Q: The target is 6-carboxy-5,6,7,8-tetrahydropterin synthase: MQFTVHQRFFFDAAHTLQREVEAAGSRRIHGHTYHAEISVAGPRDPETGMVIDLGHLRTRCAALREQLDHHLLDEVPGLGPATLENLCVFIATALADLRPAPSRVRVWREGVGDGCVLDL

The starting antibody Fv, numbered sequentially along each chain, is: VH: QVQLQQSGAELVKPGASVKLSCTPSGFSLLNLWIQWVKQRPEQGLEWIGRIYANNGDIKYDPKFQGKATITADTSSNTAYLQLSSLTSEDTAVYYCASLGLQIAIEGILYYWGQGTTVTVSS VL: DIEMTQSPSSLGVSVGEKVTMSCKSSQNLLYSNDQKNYLAWYQQKPGQSPKLLIYWASTRASGVPDRFTGTGSGTDFTLTISSVKAEDLAVYYCQQDYDHVLTFGAGTKLELK

Predicted structure:
Amino acid sequence: MQFTVHQRFFFDAAHTLQREVEAAGSRRIHGHTYHAEISVAGPRDPETGMVIDLGHLRTRCAALREQLDHHLLDEVPGLGPATLENLCVFIATALADLRPAPSRVRVWREGVGDGCVLDL
Amino acid sequence: QVQLQQSGAELVKPGASVKLSCTPSGFSLLNLWIQWVKQRPEQGLEWIGRIYANNGDIKYDPKFQGKATITADTSSNTAYLQLSSLTSEDTAVYYCASLGLQIAIEGILYYWGQGTTVTVSS
Amino acid sequence: DIEMTQSPSSLGVSVGEKVTMSCKSSQNLLYSNDQKNYLAWYQQKPGQSPKLLIYWASTRASGVPDRFTGTGSGTDFTLTISSVKAEDLAVYYCQQDYDHVLTFGAGTKLELK
Repeated sequence: MQFTVHQRFFFDAAHTLQREVEAAGSRRIHGHTYHAEISVAGPRDPETGMVIDLGHLRTRCAALREQLDHHLLDEVPGLGPATLENLCVFIATALADLRPAPSRVRVWREGVGDGCVLDL
Repeated sequence: QVQLQQSGAELVKPGASVKLSCTPSGFSLLNLWIQWVKQRPEQGLEWIGRIYANNGDIKYDPKFQGKATITADTSSNTAYLQLSSLTSEDTAVYYCASLGLQIAIEGILYYWGQGTTVTVSS
Repeated sequence: DIEMTQSPSSLGVSVGEKVTMSCKSSQNLLYSNDQKNYLAWYQQKPGQSPKLLIYWASTRASGVPDRFTGTGSGTDFTLTISSVKAEDLAVYYCQQDYDHVLTFGAGTKLELK
């Protein structure tokens, strides 16, 4: 029997991006609320009844949130350009030592209506 | 694509120390788990340890405790392996390696540096 | 430490032949919570850095030809090359990362006859 459990968090951050169509607007600082969801798929551990300890996953997500929340993403070390794709990679690599390993990372902006999924 | 550029070959005397470097190009060190691997001439691969500079997580194989010191300098985007009290047993090629960007498992070594040859002569 | 034992130590084959090589771990590498075997295979050609072929025992890394297949679970694993090419001359290493302490097998050297 397979389950998928998840932990979500959100953070408020700003960024600048250069886009061909929106170059002038993209050079301005834009603030957004970002949502992240980390999914872990697997059977329950027969001893604990859990796929993963969600309390532990939540603690790890809180540490990630501290790196991102109320920051200019352009200045977050290790993120690179402040794209949804790079946010997914940043989060996934920060959690690369988890056992069980994450199966998916999703980042989206509700107010913009866009998002990115990284399948692992 | 991430490339791991390693420092050049070293010829050193027994008892000395050496510091090897590993610099990712096109990507930040802070988003990589840098692993160090030793390969003696005509022999297999031996894990030394790793660092995740983002949170300061460092781990060593017990056999290299006291021999190896792994550090990172985020301002230069470079990870380091220092080897102390060198002996002929330390003559080897030393690789740095890291996870792949879509294989986010810290112990799966997708990117490999070219290796640094250390020769301890006496 | 989890010990990794590879066999044979060397293997001579002709182009087009099927090759199998074995990797055995001293402990179970199947993590019950995600049903993944934390076992990888690497290829190292003479004078080159190792190259990842297979991870999670059976998942082919990007760009690795279909002729390379990883199988097995738990403590017993196999790398198969379905039709050997001249470019496959290399040493093949298995590696575990089950307990975050990475260990490698001693390698299987593939030689063309």

A: All structures and binding effects here are computed estimates that experiments would have to confirm.

Q: The first trial is heavy S28→G + I105→V. S28 rests against target G78, and I105 grazes target A96 and R99. Is this a predicted downgrade?

A: No, essentially a lateral move, so the starting design stays. G28 has no steady contact, while V105 grazes the same residues plus target A101. Neither original side chain seems to contribute much.

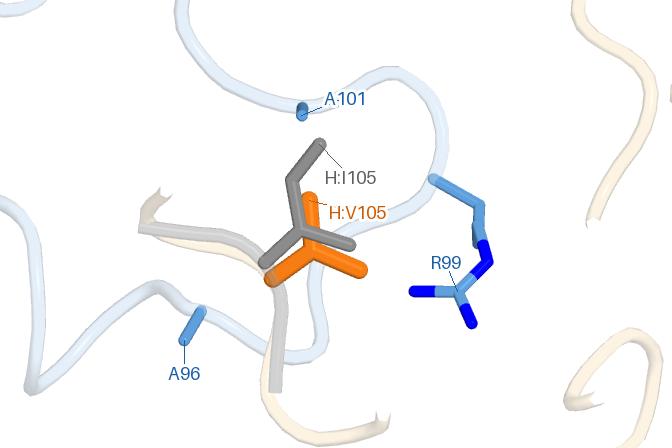
Heavy I105→V near target A96, R99 and A101, with the old side chain gray, the new one orange and the target blue. Only one of the repeated predictions is pictured each time, with dashes for its possible hydrogen bonds; the text goes by what most predictions agree on, which may be fewer bonds.

Q: Heavy A104, in CDR-H3, touches target A92. Does A104→Y sacrifice predicted binding strength?

A: No, strength improves, and the change is kept. Y104 reaches target V89, A92 and L120, although heavy S28 loses its contact. The ring probably covers a hydrophobic patch that alanine is too small to span.

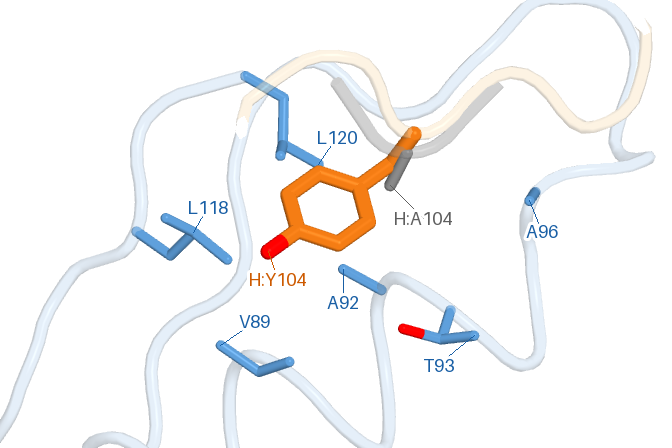
Heavy A104→Y beside target V89, A92 and L120.

Q: Heavy L101 has no steady contact. Heavy E106 lies against target A96 and D97, with a backbone-to-backbone hydrogen bond to A96. Does L101→P + E106→I strengthen modelled binding?

A: Yes, and both carry forward. I106 keeps those contacts, and P101 makes none. Heavy Y104 gains target T93, while heavy W33 loses A96. Removing a negative charge beside target D97 may help, as may stiffening the loop with proline, but the effects cannot be separated.

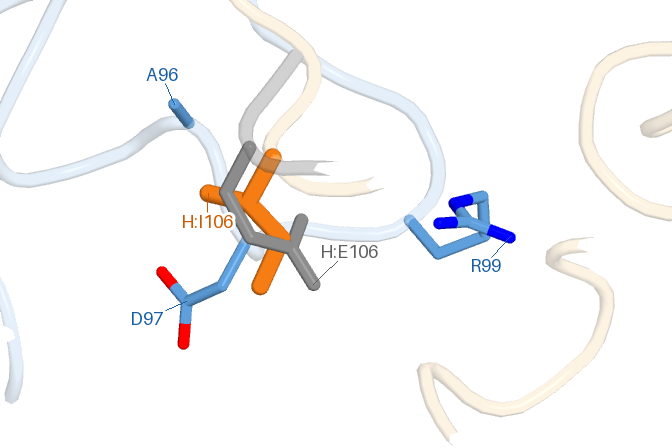
Heavy E106→I beside target A96, D97 and R99.

Q: Heavy S28 touches target G78. Light Y31 lies against target R99 and hydrogen-bonds to its backbone. What happens with heavy S28→N + light Y31→W?

A: Predicted binding is roughly unchanged, and neither is kept. N28 still touches G78, and W31 meets R99 without the hydrogen bond. The larger ring may make up for that loss.

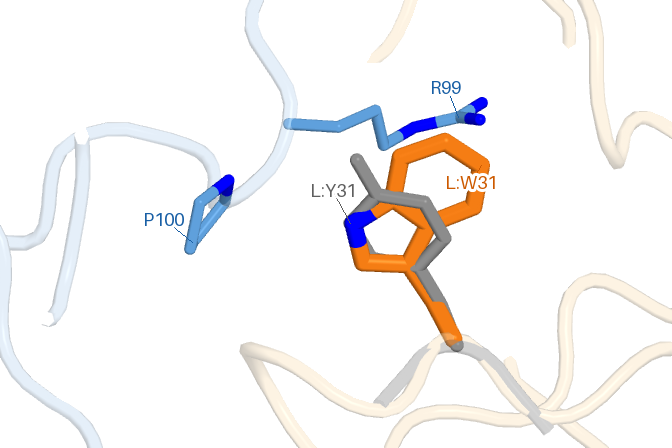
Light Y31→W near target R99 and P100.

Q: Heavy Y104 now contacts target A92, T93, L118 and L120. Does Y104→A give the target a stronger partner than the best design so far?

A: No, a far weaker one in the predictions, so tyrosine stays. Alanine touches only L120, which supports the idea that the ring's broad coverage matters.

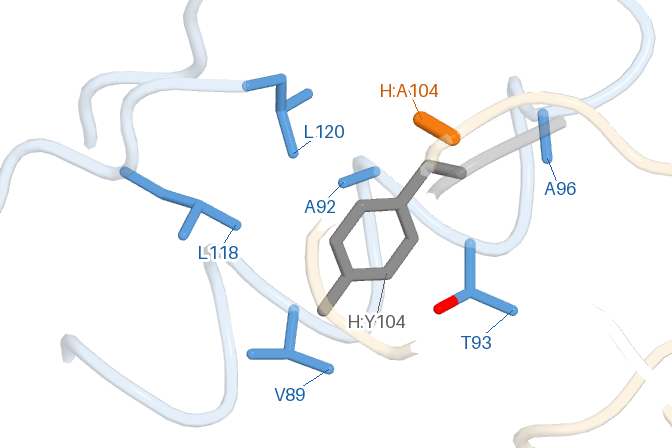
Heavy Y104→A beside target A92, T93, L118 and L120.

Q: Heavy I105 grazes target A96 and R99. Light H100 touches target D97 and hydrogen-bonds to its backbone. Is heavy I105→N + light H100→L a downgrade?

A: No, a predicted upgrade, and both are kept. N105 hydrogen-bonds to target R99, and L100 sits against D97 and R99. The light chain's CDR-L1 trades some contacts for new ones with target A41 and P43. Asparagine's oxygen is a natural partner for arginine, though either change could account for the gain.

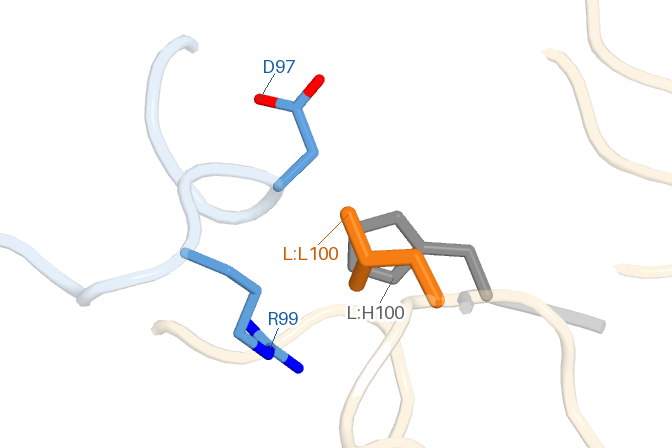
Light H100→L beside target D97 and R99.

Q: Heavy Y52 lies on target T93 and A94, and light L100 on target D97 and R99. Does heavy Y52→L + light L100→I sacrifice strength?

A: Yes, predicted strength falls sharply, and both are discarded. The complex cannot be modelled with confidence, so there are no new contacts to interpret. Losing a flat ring against the target helix could be responsible, but so could isoleucine's different branching.

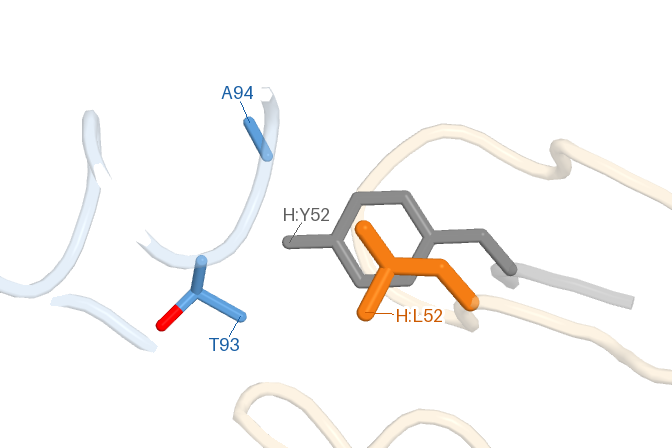
Heavy Y52→L near target T93 and A94.

Q: Heavy L30 touches target P77, and light L100 still meets target D97 and R99. Does heavy L30→I + light L100→G strengthen binding?

A: No, predicted binding gets weaker, and neither is kept. I30 retains P77, but G100 only brushes R99. Lost leucine packing is a plausible cause, though not an isolated one, and a new salt bridge from heavy R50 to target D97 does not rescue the pair.

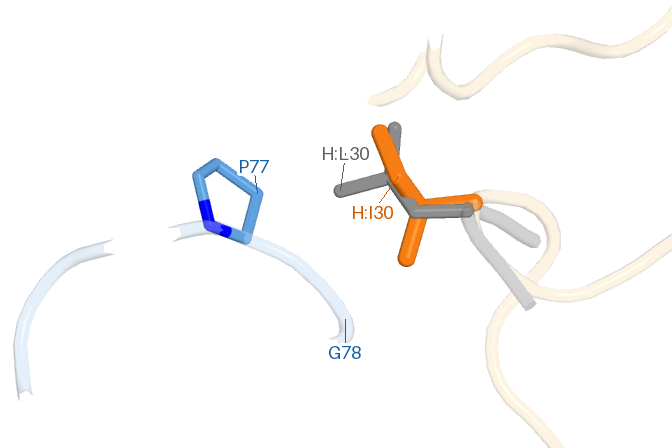
Heavy L30→I near target P77 and G78.

Q: Light L30 has no steady target contact. What happens with L30→Y?

A: Nothing much in the predictions, so leucine stays. Tyrosine makes no steady contact either, probably because this position sits too far from the target.

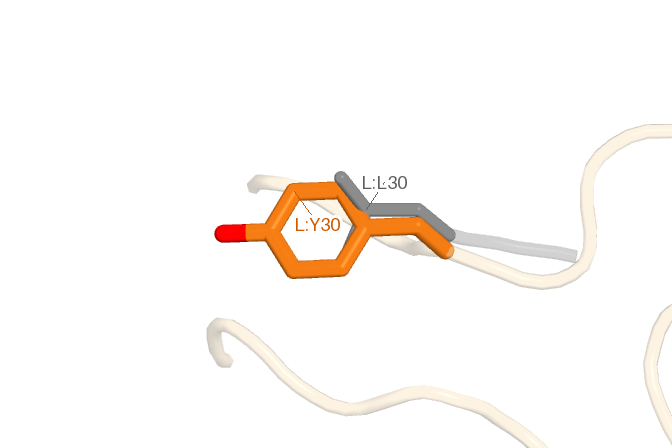
Light L30→Y, with no target residue close enough to draw.

Q: Heavy N31 rests against target G78. Does N31→Y make a stronger partner?

A: No, a weaker one by the prediction, and it is dropped. Y31 still touches only G78. The ring may be awkward beside this target loop, but the contacts do not explain the loss.

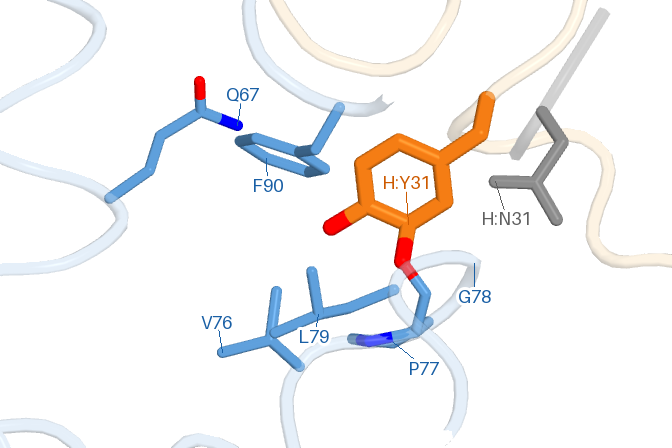
Heavy N31→Y near target P77, G78 and F90.

Q: Heavy L30 contacts target P77. Should L30→S count as a downgrade?

A: No, it is predicted to be about even, and is not adopted. Serine still touches P77, though heavy Y52 loses target T93. A large hydrophobic side chain seems unnecessary here.

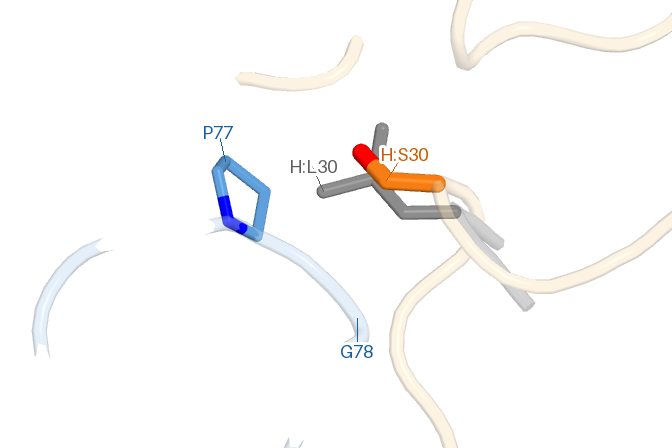
Heavy L30→S near target P77 and G78.

Q: Light D97 forms a salt bridge with target R99 and hydrogen-bonds to it through its own backbone. Does light D97→G sacrifice strength?

A: No, predicted strength improves, and glycine carries forward. The salt bridge goes, but the backbone bond survives. Heavy W33 regains target A96, and heavy Y104 adds V89 and T93. Removing the side chain may let the heavy chain settle closer, outweighing the lost charge pair.

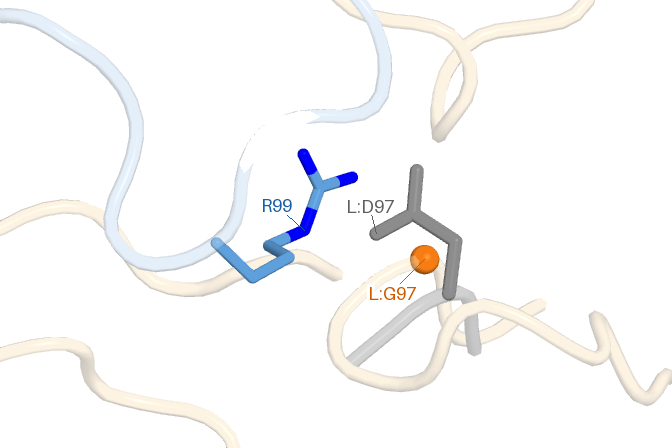
Light D97→G beside target R99.

Q: Heavy N105 hydrogen-bonds to target R99. Does N105→Y strengthen binding?

A: No, modelled binding gets much weaker, so asparagine stays. Tyrosine loses the bond and only skims target A96, L98 and R99. Contacts shift elsewhere too, with heavy W33 losing A96 and heavy N54 losing P77 and F90. Since the earlier isoleucine and valine also lack this bond, the ring's bulk may be part of the problem.

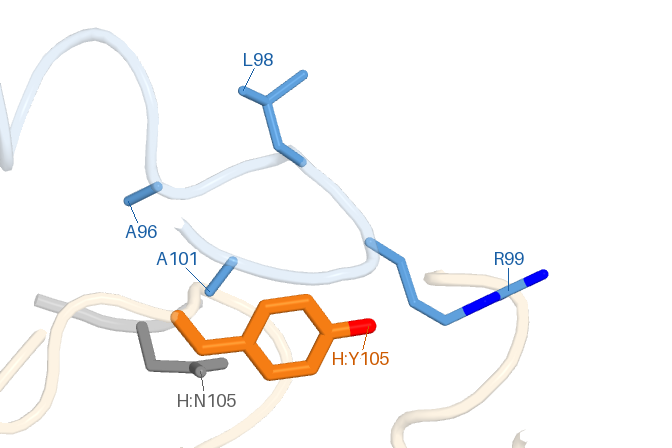
Heavy N105→Y near target A96, L98 and R99.

Q: Back at heavy L30, against target P77, what happens with L30→E?

A: Predicted binding stays about level, and leucine remains. Glutamate keeps the P77 contact, while heavy N54 loses target F90. As with serine, the position appears tolerant, here even of charge.

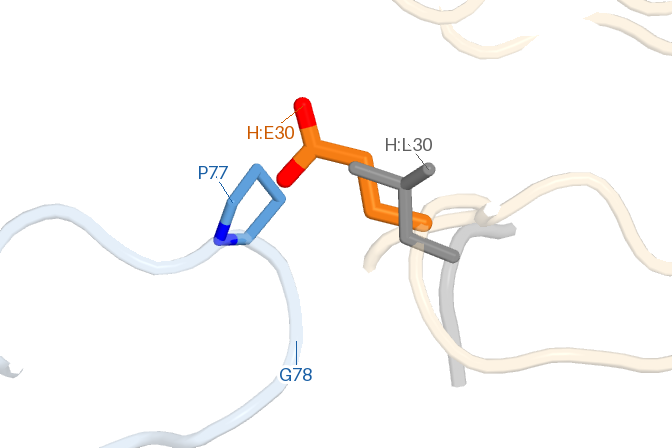
Heavy L30→E near target P77 and G78.

Q: Neither heavy Y110 nor light L30 steadily touches the target. Does heavy Y110→H + light L30→Y make a stronger partner?

A: No, the predicted partner is weaker, and both are dropped. Neither new residue makes steady contact, yet heavy N54 loses target P77 and F90, and heavy Y104 loses T93. Light L30→Y was neutral in an earlier design, so Y110→H is the likelier cause, perhaps by disturbing the support for CDR-H3.

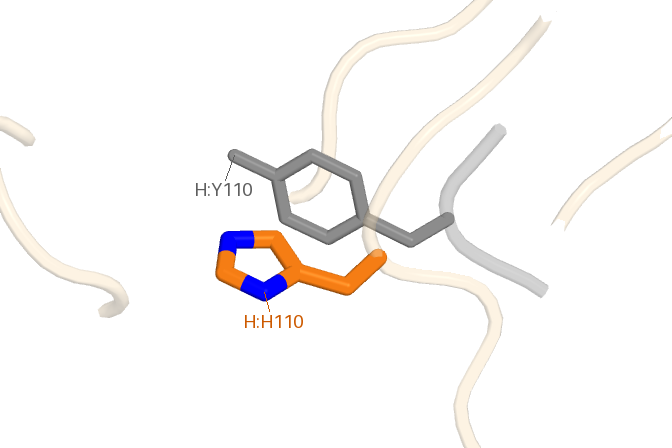
Heavy Y110→H, with no target residue close enough to draw.

Q: Heavy Y104 now covers target V89, A92, T93, L118 and L120. Is Y104→A a downgrade from the best design so far?

A: Yes, a predicted downgrade, so tyrosine stays. Alanine retains only A92, and heavy N54 loses target P77 and F90. The other changes evidently do not replace the ring's packing.

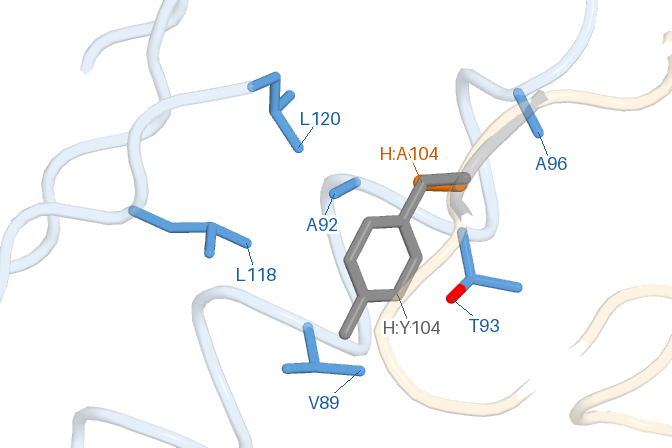
Heavy Y104→A beside target V89, A92, T93, L118 and L120.

Q: Which design is best overall?

A: The one carrying heavy L101→P + A104→Y + I105→N + E106→I and light D97→G + H100→L. It has a confidently modelled interface and is predicted to bind far better than the start.

Its sequence is: VH: QVQLQQSGAELVKPGASVKLSCTPSGFSLLNLWIQWVKQRPEQGLEWIGRIYANNGDIKYDPKFQGKATITADTSSNTAYLQLSSLTSEDTAVYYCASLGPQIYNIGILYYWGQGTTVTVSS VL: DIEMTQSPSSLGVSVGEKVTMSCKSSQNLLYSNDQKNYLAWYQQKPGQSPKLLIYWASTRASGVPDRFTGTGSGTDFTLTISSVKAEDLAVYYCQQGYDLVLTFGAGTKLELK

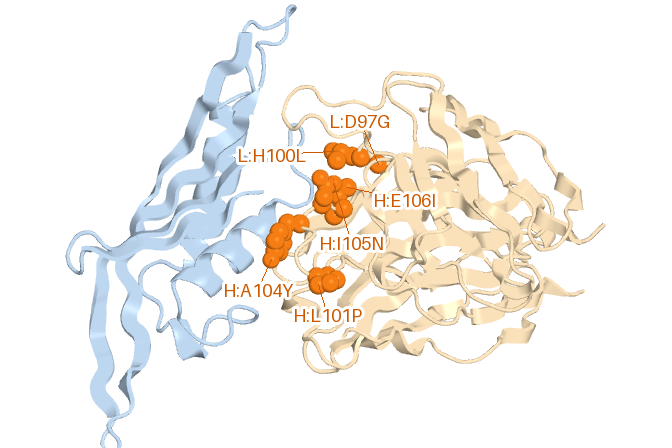
The final complex, with the target pale blue, the binder pale orange and the changed side chains as orange spheres.

Q: What does this target want from a binder?

A: The predictions most clearly favor a large aromatic at heavy 104, spanning target V89, A92 and T93 on a helix and neighboring L118 and L120. Heavy W33 and Y52 lie along the same helix, and heavy N54 hydrogen-bonds to target Q67 and P77, though none is tested alone.

Around target A96, D97 and R99, the predictions favor backbone hydrogen bonds and uncharged side chains: glycine at light 97, a compact polar residue at heavy 105 and, less certainly, isoleucine at heavy 106 and leucine at light 100. Light Y31 and Y38 flank R99, while heavy 28, heavy 30 and light 30 appear tolerant.

They disfavor alanine at heavy 104, tyrosine at heavy 31 or 105, and the tested pairs that replace heavy Y52, heavy Y110 or light L100.